# Mutating an antibody Fv against a DUF370 protein

The target was a DUF370 domain-containing protein from Bacillota.

Target sequence (residues unprefixed): MYLHLGGDRLVLLSQVVAIMEAGSSAMRAYAARAEAEGKLDPCRDGQVHAYVVTRDRVYASAISAATLQRRAVLAGRGLLNEG

Starting Fv (H: heavy, L: light, each numbered sequentially): VH: EVQLQQSGPELVQPGASVKISCKTSGYTFNIGLMHWVKQSHGKSLEWIGGIGLEVDVTSYKQSFKDKATLTVDKSSSTAYMELNSLTSEDSAVYYCATTNFGYWGQGTLVTVSA VL: DILLTQSPAILSVSPGERVSFSCRASQSVDNRLHWFQQRINGSPRLLIEYASRSISGIPSRFSGSGSGTDFTLTINSVESEDIADYYCQQSYSGVPTFGSGTKLEIK

Predicted starting complex, target first:
């Protein structure tokens, strides 16, 4: 089961630790530290609205945290169709 | 359109210091680091360090920790790099670049006269 | 630090030819390998990210492939405006490193 992050980017749902809104200074600092460690997958598609945190990396997404969280719930229940 | 505008060329004497600026402009700017990169004449690109424009994160390549100091003026969206105790080995073009090096400044030539 | 070795140092080709640039990493960098173009007196310009992902605004003749330690940038049909130095760069570690570069010359 995969979580779609926008564009061609996918993450295994089992690796997702958290999905967070990008608005807080704490989350922005977390992402900047991840970048300094080589662990950030940045977003080039516009303004960052969410970060998907996995065990190994942090993924920036232009898709809102609420939307990504909904996708994760539906994917975990097998409710997202491939078409 | 994201743009990085750097300060102009510098001609300095050995032992002096220089401070290079990099001002950002554009509609969206990804949260992350502003990177600084050195390119000596006829050589490849060498990462110096990175600094958060909005957050208090600074990272240096170990070899530049005693040479470079990175700072930010958040109100003007301007990053700075100060190079101290200049020698001829510091003569180079210095670039600023955004997260993942997606956008680059025009470069600042620093020439240290012998 | 992760060493990126580019070969050859100079490529000399005719317009319209296909050309390939090689980059080899000293350890696996997964797909965190990116390609840049630098024209004379210009700043580096991102061409390909994450080994093979295309960048908006870059001509489709540029493509990338590879993973792990061996990576290739390809120009399908070289144009005179492609005269430049080409660099690979890894973002796998917290210390970004760039390759030694390959100069492309057009006959």
């Amino acid at each position: 089961m995969y979580l779609h992050l926008g564009g061609d980017r996918l993450v295994l749902l089992s690796q997702v630790v958290a999905i967070m809104e990008a608005g807080s200074s704490a989350m922005r600092a977390y992402a900047a530290r991840a970048e300094a460690e080589g662990k950030l997958d940045p977003c080039r598609d516009g303004q960052v609205h969410a970060y998907v945190v996995t065990r190994d990396r942090v993924y920036a997404s232009a898709i809102s945290a609420a939307t990504l969280q909904r996708r994760a719930v539906l994917a975990g229940r097998g409710l997202l169709n491939e078409g | 359109e994201v743009q990085l505008q750097q300060s102009g060329p510098e001609l300095v004497q050995p032992g002096a210091s220089v401070k290079i600026s990099c001002k950002t402009s554009g509609y969206t700017f990804n949260i992350g680091l502003m990177h600084w990169v050195k390119q000596s004449h006829g050589k490849s690109l060498e990462w110096i360090g990175g600094i958060g424009l909005e957050v208090d994160v600074t990272s240096y390549k170990q070899s530049f920790k005693d040479k470079a100091t990175l700072t930010v003026d958040k109100s003007s969206s301007t990053a700075y790099m100060e190079l101290n105790s200049l020698t001829s080995e510091d003569s180079a073009v210095y670039y600023c670049a955004t997260t993942n090096f997606g956008y680059w400044g025009q470069g600042t030539l620093v020439t240290v006269s012998a | 630090d992760i060493l990126l070795t580019q070969s050859p140092a100079i490529l000399s080709v005719s317009p319209g030819e296909r050309v390939s640039f090689s980059c080899r990493a000293s350890q696996s960098v997964d797909n965190r390998l990116h390609w840049f173009q630098q024209r004379i007196n210009g700043s580096p310009r991102l061409l390909i990210e994450y080994a093979s992902r295309s960048i908006s605004g870059i001509p489709s003749r540029f493509s990338g492939s590879g993973s792990g330690t061996d990576f290739t940038l390809t120009i399908n049909s070289v144009e005179s405006e492609d005269i430049a130095d080409y660099y690979c760069q890894q973002s796998y570690s917290g210390v970004p490193t760039f390759g030694s570069g390959t100069k492309l010359e057009i006959k």

All structures and effects were computed rather than measured, reflecting how a prediction model judged each interface.

## Design 1: L:Y50W

In CDR-L2, L:Y50 lay against D41 and hydrogen-bonded to it. Tryptophan was predicted to be advantageous, and this became the working design. It lost the bond but reached both D41 and R57, probably through its broader ring, while H:N100 gained hydrogen bonds to E35 and the L40 backbone.

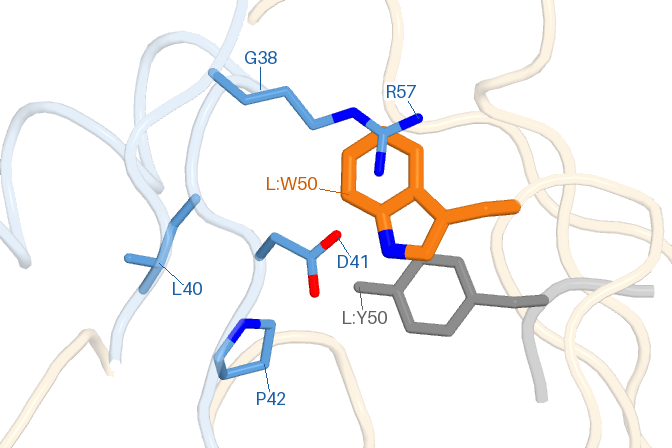
L:Y50W near D41 and R57, with the old side chain gray, the new one orange and target residues blue. Only one of the repeated predictions is pictured each time, with dashes for its possible hydrogen bonds; the text goes by what most predictions agree on, which may be fewer bonds.

## Design 2: L:S91T

L:S91, in CDR-L3, only grazed G38. The mutation was predicted to be neutral and was not kept. Threonine merely brushed E37 and G38, so its extra methyl apparently added little.

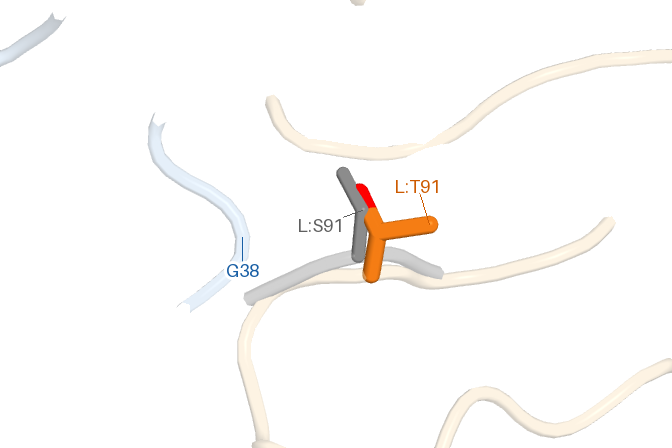
L:S91T beside G38.

## Design 3: H:T99D

H:T99, in CDR-H3, rested against E35 and P42. Aspartate was predicted to be severely damaging. It formed a salt bridge and backbone hydrogen bond with R44, but the pose shifted and CDR-H1 lost contact with G46 and V48. A carboxylate may have been unwelcome near acidic E35.

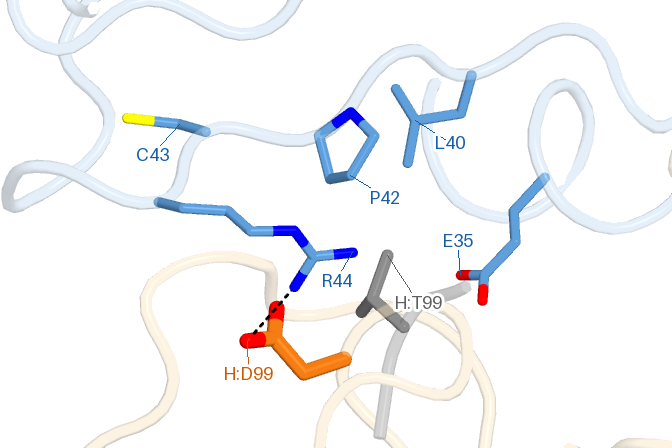
H:T99D among E35, P42 and R44.

## Design 4: H:F29S, L:W50Y, L:S91D

H:F29, in CDR-H1, had no stable target contact, L:W50 lay against D41 and R57, and L:S91 skimmed G38. The combination was predicted to be damaging. L:Y50 kept both partners and bonded to the L40 backbone, while H:S29 grazed Q47 and L:D91 grazed G38. Lost heavy-chain packing against A32, E35 and V48 may have mattered, but no single mutation could be blamed.

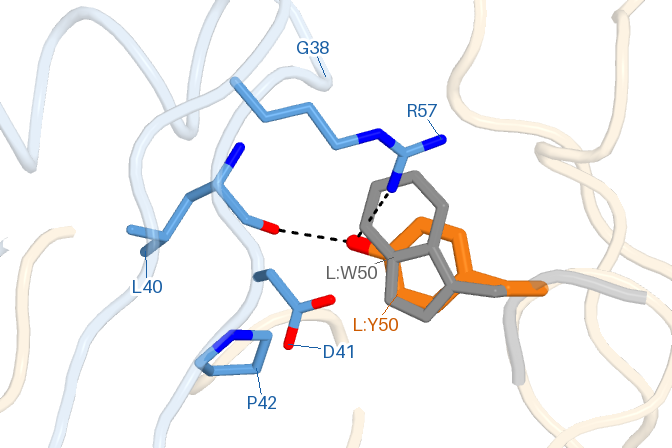
L:W50Y near L40, D41 and R57.

## Design 5: H:L33S, L:R32Q, L:G94P

In CDR-H1, H:L33 contacted A32, E35 and A36, with its backbone bonded to E35. L:R32 (CDR-L1) bonded to the G38 and D56 backbones, and L:G94 (CDR-L3) brushed A36. Together the mutations were predicted to be highly damaging. The Fv could not be placed reliably, leaving no new contacts to interpret.

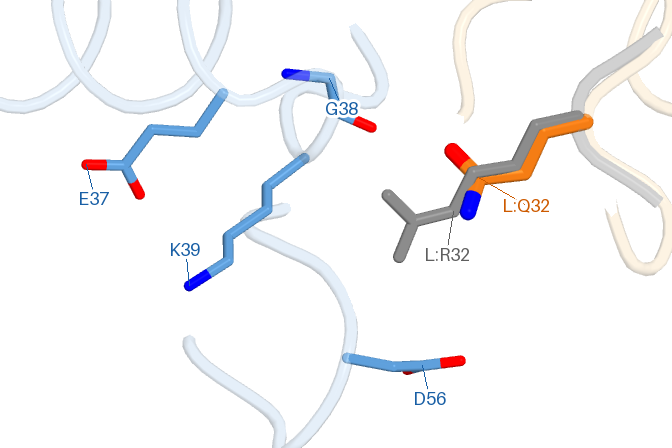
L:R32Q near G38 and D56, with the variant overlaid on the earlier pose.

## Design 6: H:L33F, H:N100S, L:W50Y

H:L33 sat against A32, E35 and A36, and L:W50 against D41 and R57. H:N100 (CDR-H3) touched P42 and bonded to E35 and L40. This set was predicted to be tolerated but was not adopted. H:F33 still covered E35 and A36, H:S100 bonded to E35, and L:Y50 bonded to R57 and the L40 backbone. New bonds possibly offset lost contacts.

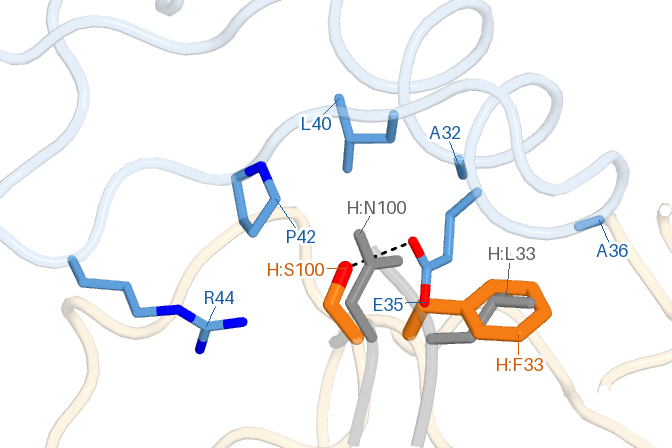
H:N100S and H:L33F around E35, A36 and P42.

## Design 7: H:F29S

H:F29 lacked a consistent target partner. On its own, serine was predicted to be advantageous, and it entered the working design. It had no steady partner either. The H:T99 backbone gained a bond to R44, while some packing against R28, G46 and V48 disappeared, so the contacts did not clearly explain the gain.

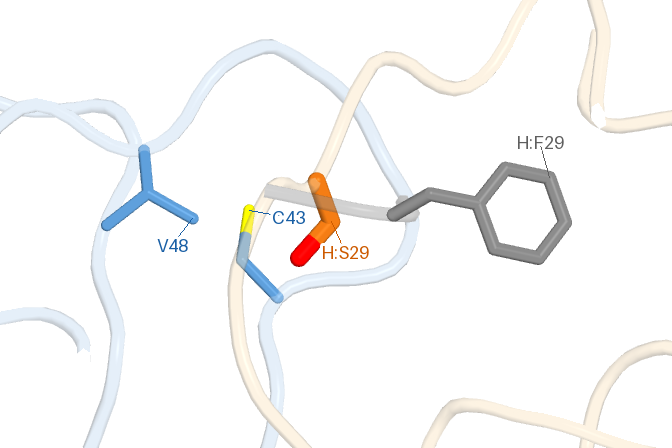
H:F29S near C43 and V48, with the old binder overlaid on the new pose.

## Design 8: L:W50Y

L:W50 spanned D41 and R57. Restoring tyrosine was predicted to be strongly damaging. It touched only D41, the pose moved, and H:N100 lost its bonds to E35 and L40. L:R32 paired with D41 but also pressed against positively charged R57. The larger indole may have helped hold the Fv's orientation.

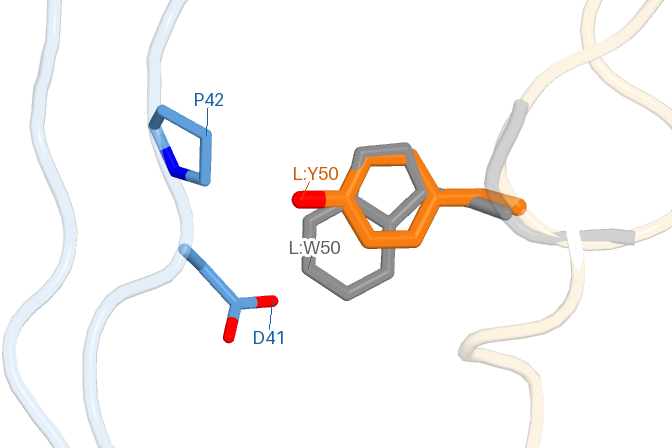
L:W50Y near D41 and P42, with the old binder overlaid on the new pose.

## Design 9: H:G32Y, H:E54D, L:P96R

H:G32 (CDR-H1) scarcely reached A32 and E35, H:E54 (CDR-H2) formed a salt bridge with R28, and L:P96 (CDR-L3) made no lasting contact. Predicted to be advantageous, the three mutations joined the working design.

H:Y32 nestled among R28, A31, A32, L40 and Y51, hydrogen-bonding to Y51. H:D54 kept the salt bridge and packed against R28, while L:R96 bonded to the E35 and A36 backbones. H:S29 and H:N30 also gained bonds to the V48 and C43 backbones. Filling the space left by glycine plausibly helped, although the contributions were not separated.

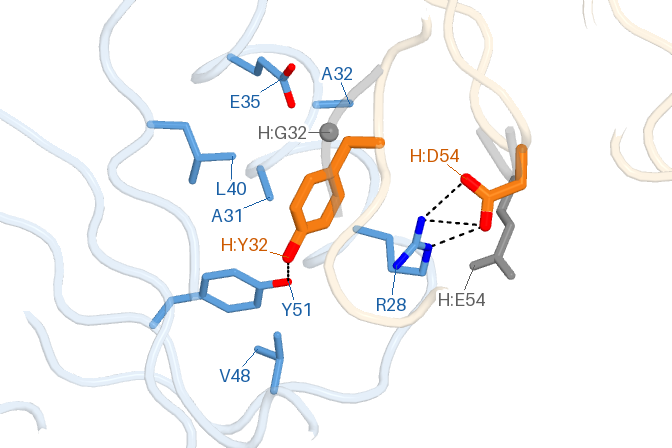
H:G32Y and H:E54D with R28, A31, L40 and Y51.

## Design 10: L:W50Y

L:W50 now hydrogen-bonded to D41 as well as contacting D41 and R57. In this background, tyrosine was predicted to be damaging. It retained both packing partners and bonded to the L40 backbone instead, but heavy-chain packing against R28, E35 and V48 diminished, suggesting a partly indirect cost.

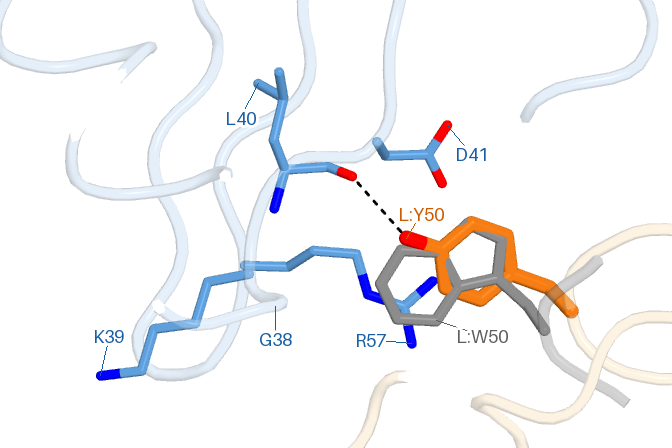
L:W50Y alongside L40, D41 and R57.

## Design 11: H:V55Y

H:V55, in CDR-H2, leaned on R28 and A29. Tyrosine was predicted to be tolerated and was not retained. It found no stable contact, which suggested that the valine's packing was dispensable.

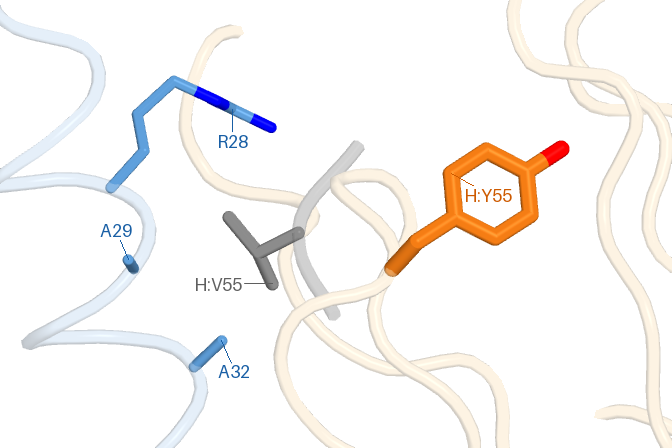
H:V55Y near R28, A29 and A32.

## Design 12: H:S29Y

H:S29 touched V48, bonded to that residue's backbone, and bonded through its own backbone to R28. The predicted effect was neutral, so serine stayed. Tyrosine traded V48 for Q47 and preserved the R28 bond, which presumably depended little on the side chain.

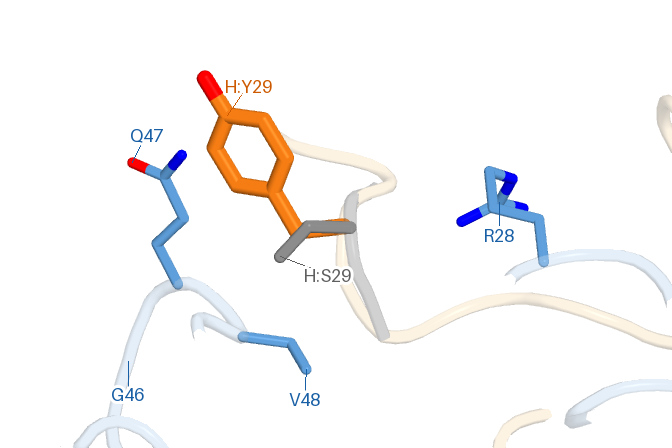
H:S29Y with R28, Q47 and V48.

## Design 13: H:Y32D, L:R32Q, L:E49D

H:Y32 filled the site beside Y51, L:R32 bonded to the D56 backbone, and framework residue L:E49 paired with R44 near acidic D41. These mutations were predicted to be damaging. H:D32 retained only A31 and L40, L:Q32 bonded to the G38 backbone, and L:D49 kept the salt bridge. Lost aromatic packing may have outweighed any relief of repulsion from D41.

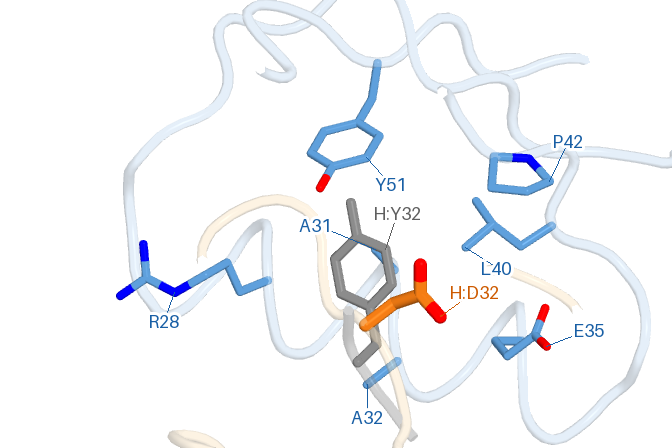
H:Y32D among A31, L40 and Y51.

## Design 14: H:D56K, H:V57I, L:I55D

In CDR-H2, H:D56 grazed R33 and H:V57 rested on it, while L:I55 (CDR-L2) brushed R44. The trio was predicted to be tolerated, leaving the working design unchanged. H:K56 had no steady partner, H:I57 added A32, and L:D55 formed a salt bridge with R44. Reduced packing against R28 and E35 perhaps cancelled those gains.

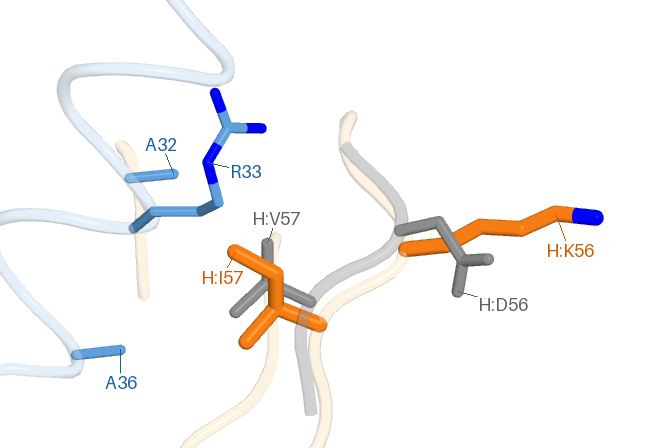
H:V57I and H:D56K near A32, R33 and A36.

## Design 15: L:G94P

L:G94 lightly touched A36, E37 and G38. Proline was predicted to be neutral and was not carried forward. It only skimmed A36, consistent with a peripheral position.

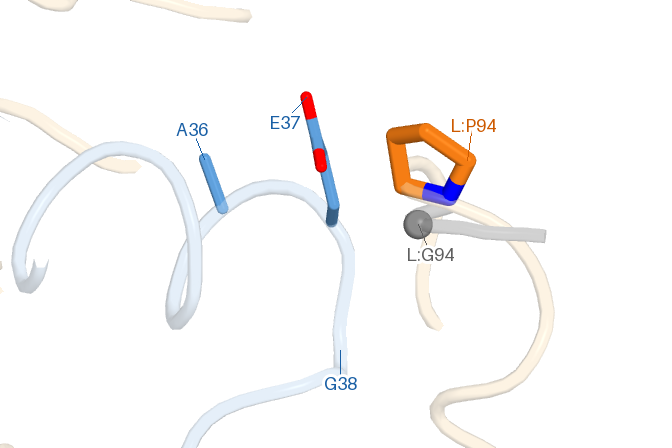
L:G94P beside A36, E37 and G38.

## Design 16: H:N30R

H:N30, in CDR-H1, bonded to the C43 backbone. Arginine was predicted to be tolerated, without displacing the working design. It lay along R44, D45 and G46 and bonded to the G46 backbone, apparently an even exchange along the same loop.

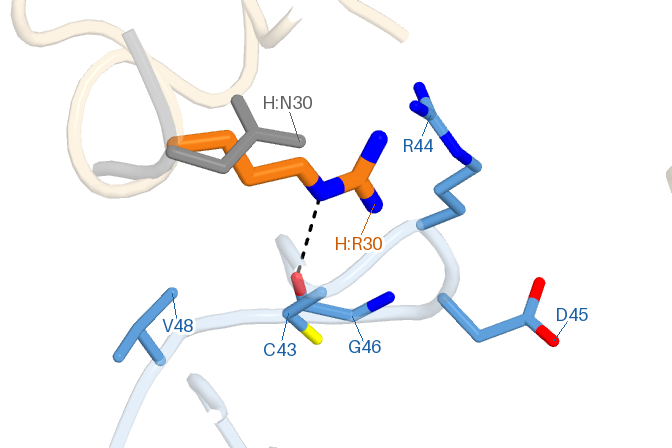
H:N30R along C43, R44, D45 and G46.

## Design 17: H:Y32R

H:Y32 contacted R28, A31, A32, L40 and Y51. Replacing it with arginine was predicted to be severely damaging. H:R32 held no stable contact, and H:S29 lost its links to R28 and V48. A flexible cation probably suited this partly nonpolar site beside R28 poorly.

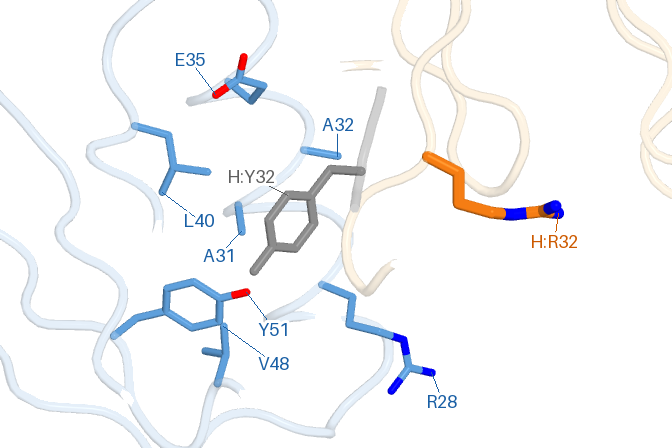
H:Y32R among R28, A31, L40 and Y51.

## The resulting Fv

Design 9 was the best overall, with a confidently modelled interface predicted to be far better than the starting one. It carried H:F29S, H:G32Y, H:E54D, L:Y50W and L:P96R.

Final sequence: VH: EVQLQQSGPELVQPGASVKISCKTSGYTSNIYLMHWVKQSHGKSLEWIGGIGLDVDVTSYKQSFKDKATLTVDKSSSTAYMELNSLTSEDSAVYYCATTNFGYWGQGTLVTVSA VL: DILLTQSPAILSVSPGERVSFSCRASQSVDNRLHWFQQRINGSPRLLIEWASRSISGIPSRFSGSGSGTDFTLTINSVESEDIADYYCQQSYSGVRTFGSGTKLEIK

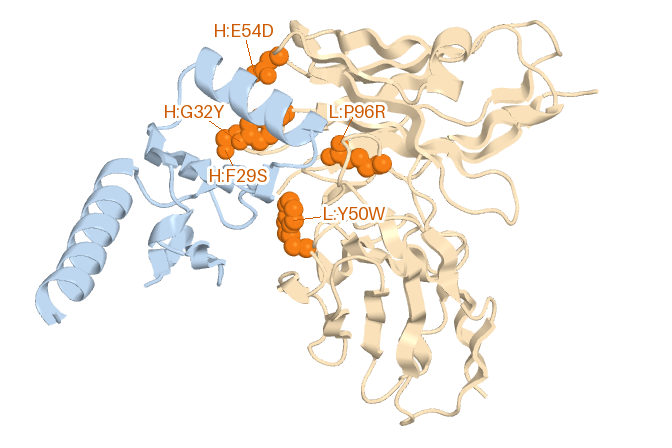
The whole final complex, with the target pale blue, the binder pale orange and mutated side chains as orange spheres.

## What the predictions favored

The clearest preferences were for aromatic side chains: H:Y32 between the target helix, L40 and Y51, and L:W50 across D41 and R57. Around them, H:H35 and H:N100 hydrogen-bonded to E35, hydrophobic H:L33 covered the helix, and L:R96 reached its backbone. Acidic H:D54 and L:E49 met R28 and R44, although none of these surrounding residues was varied alone. Small, polar H:S29 was favored over phenylalanine, yet tyrosine was later tolerated there.

The predictions argued against replacing H:Y32 with a charged residue or H:T99 with aspartate. They also disfavored L:W50Y, which was tolerated only alongside H:L33F and H:N100S. H:N30, H:V55, L:S91 and L:G94 each accepted a substitution without benefit, and designs that added a salt bridge to R44 brought no predicted gain.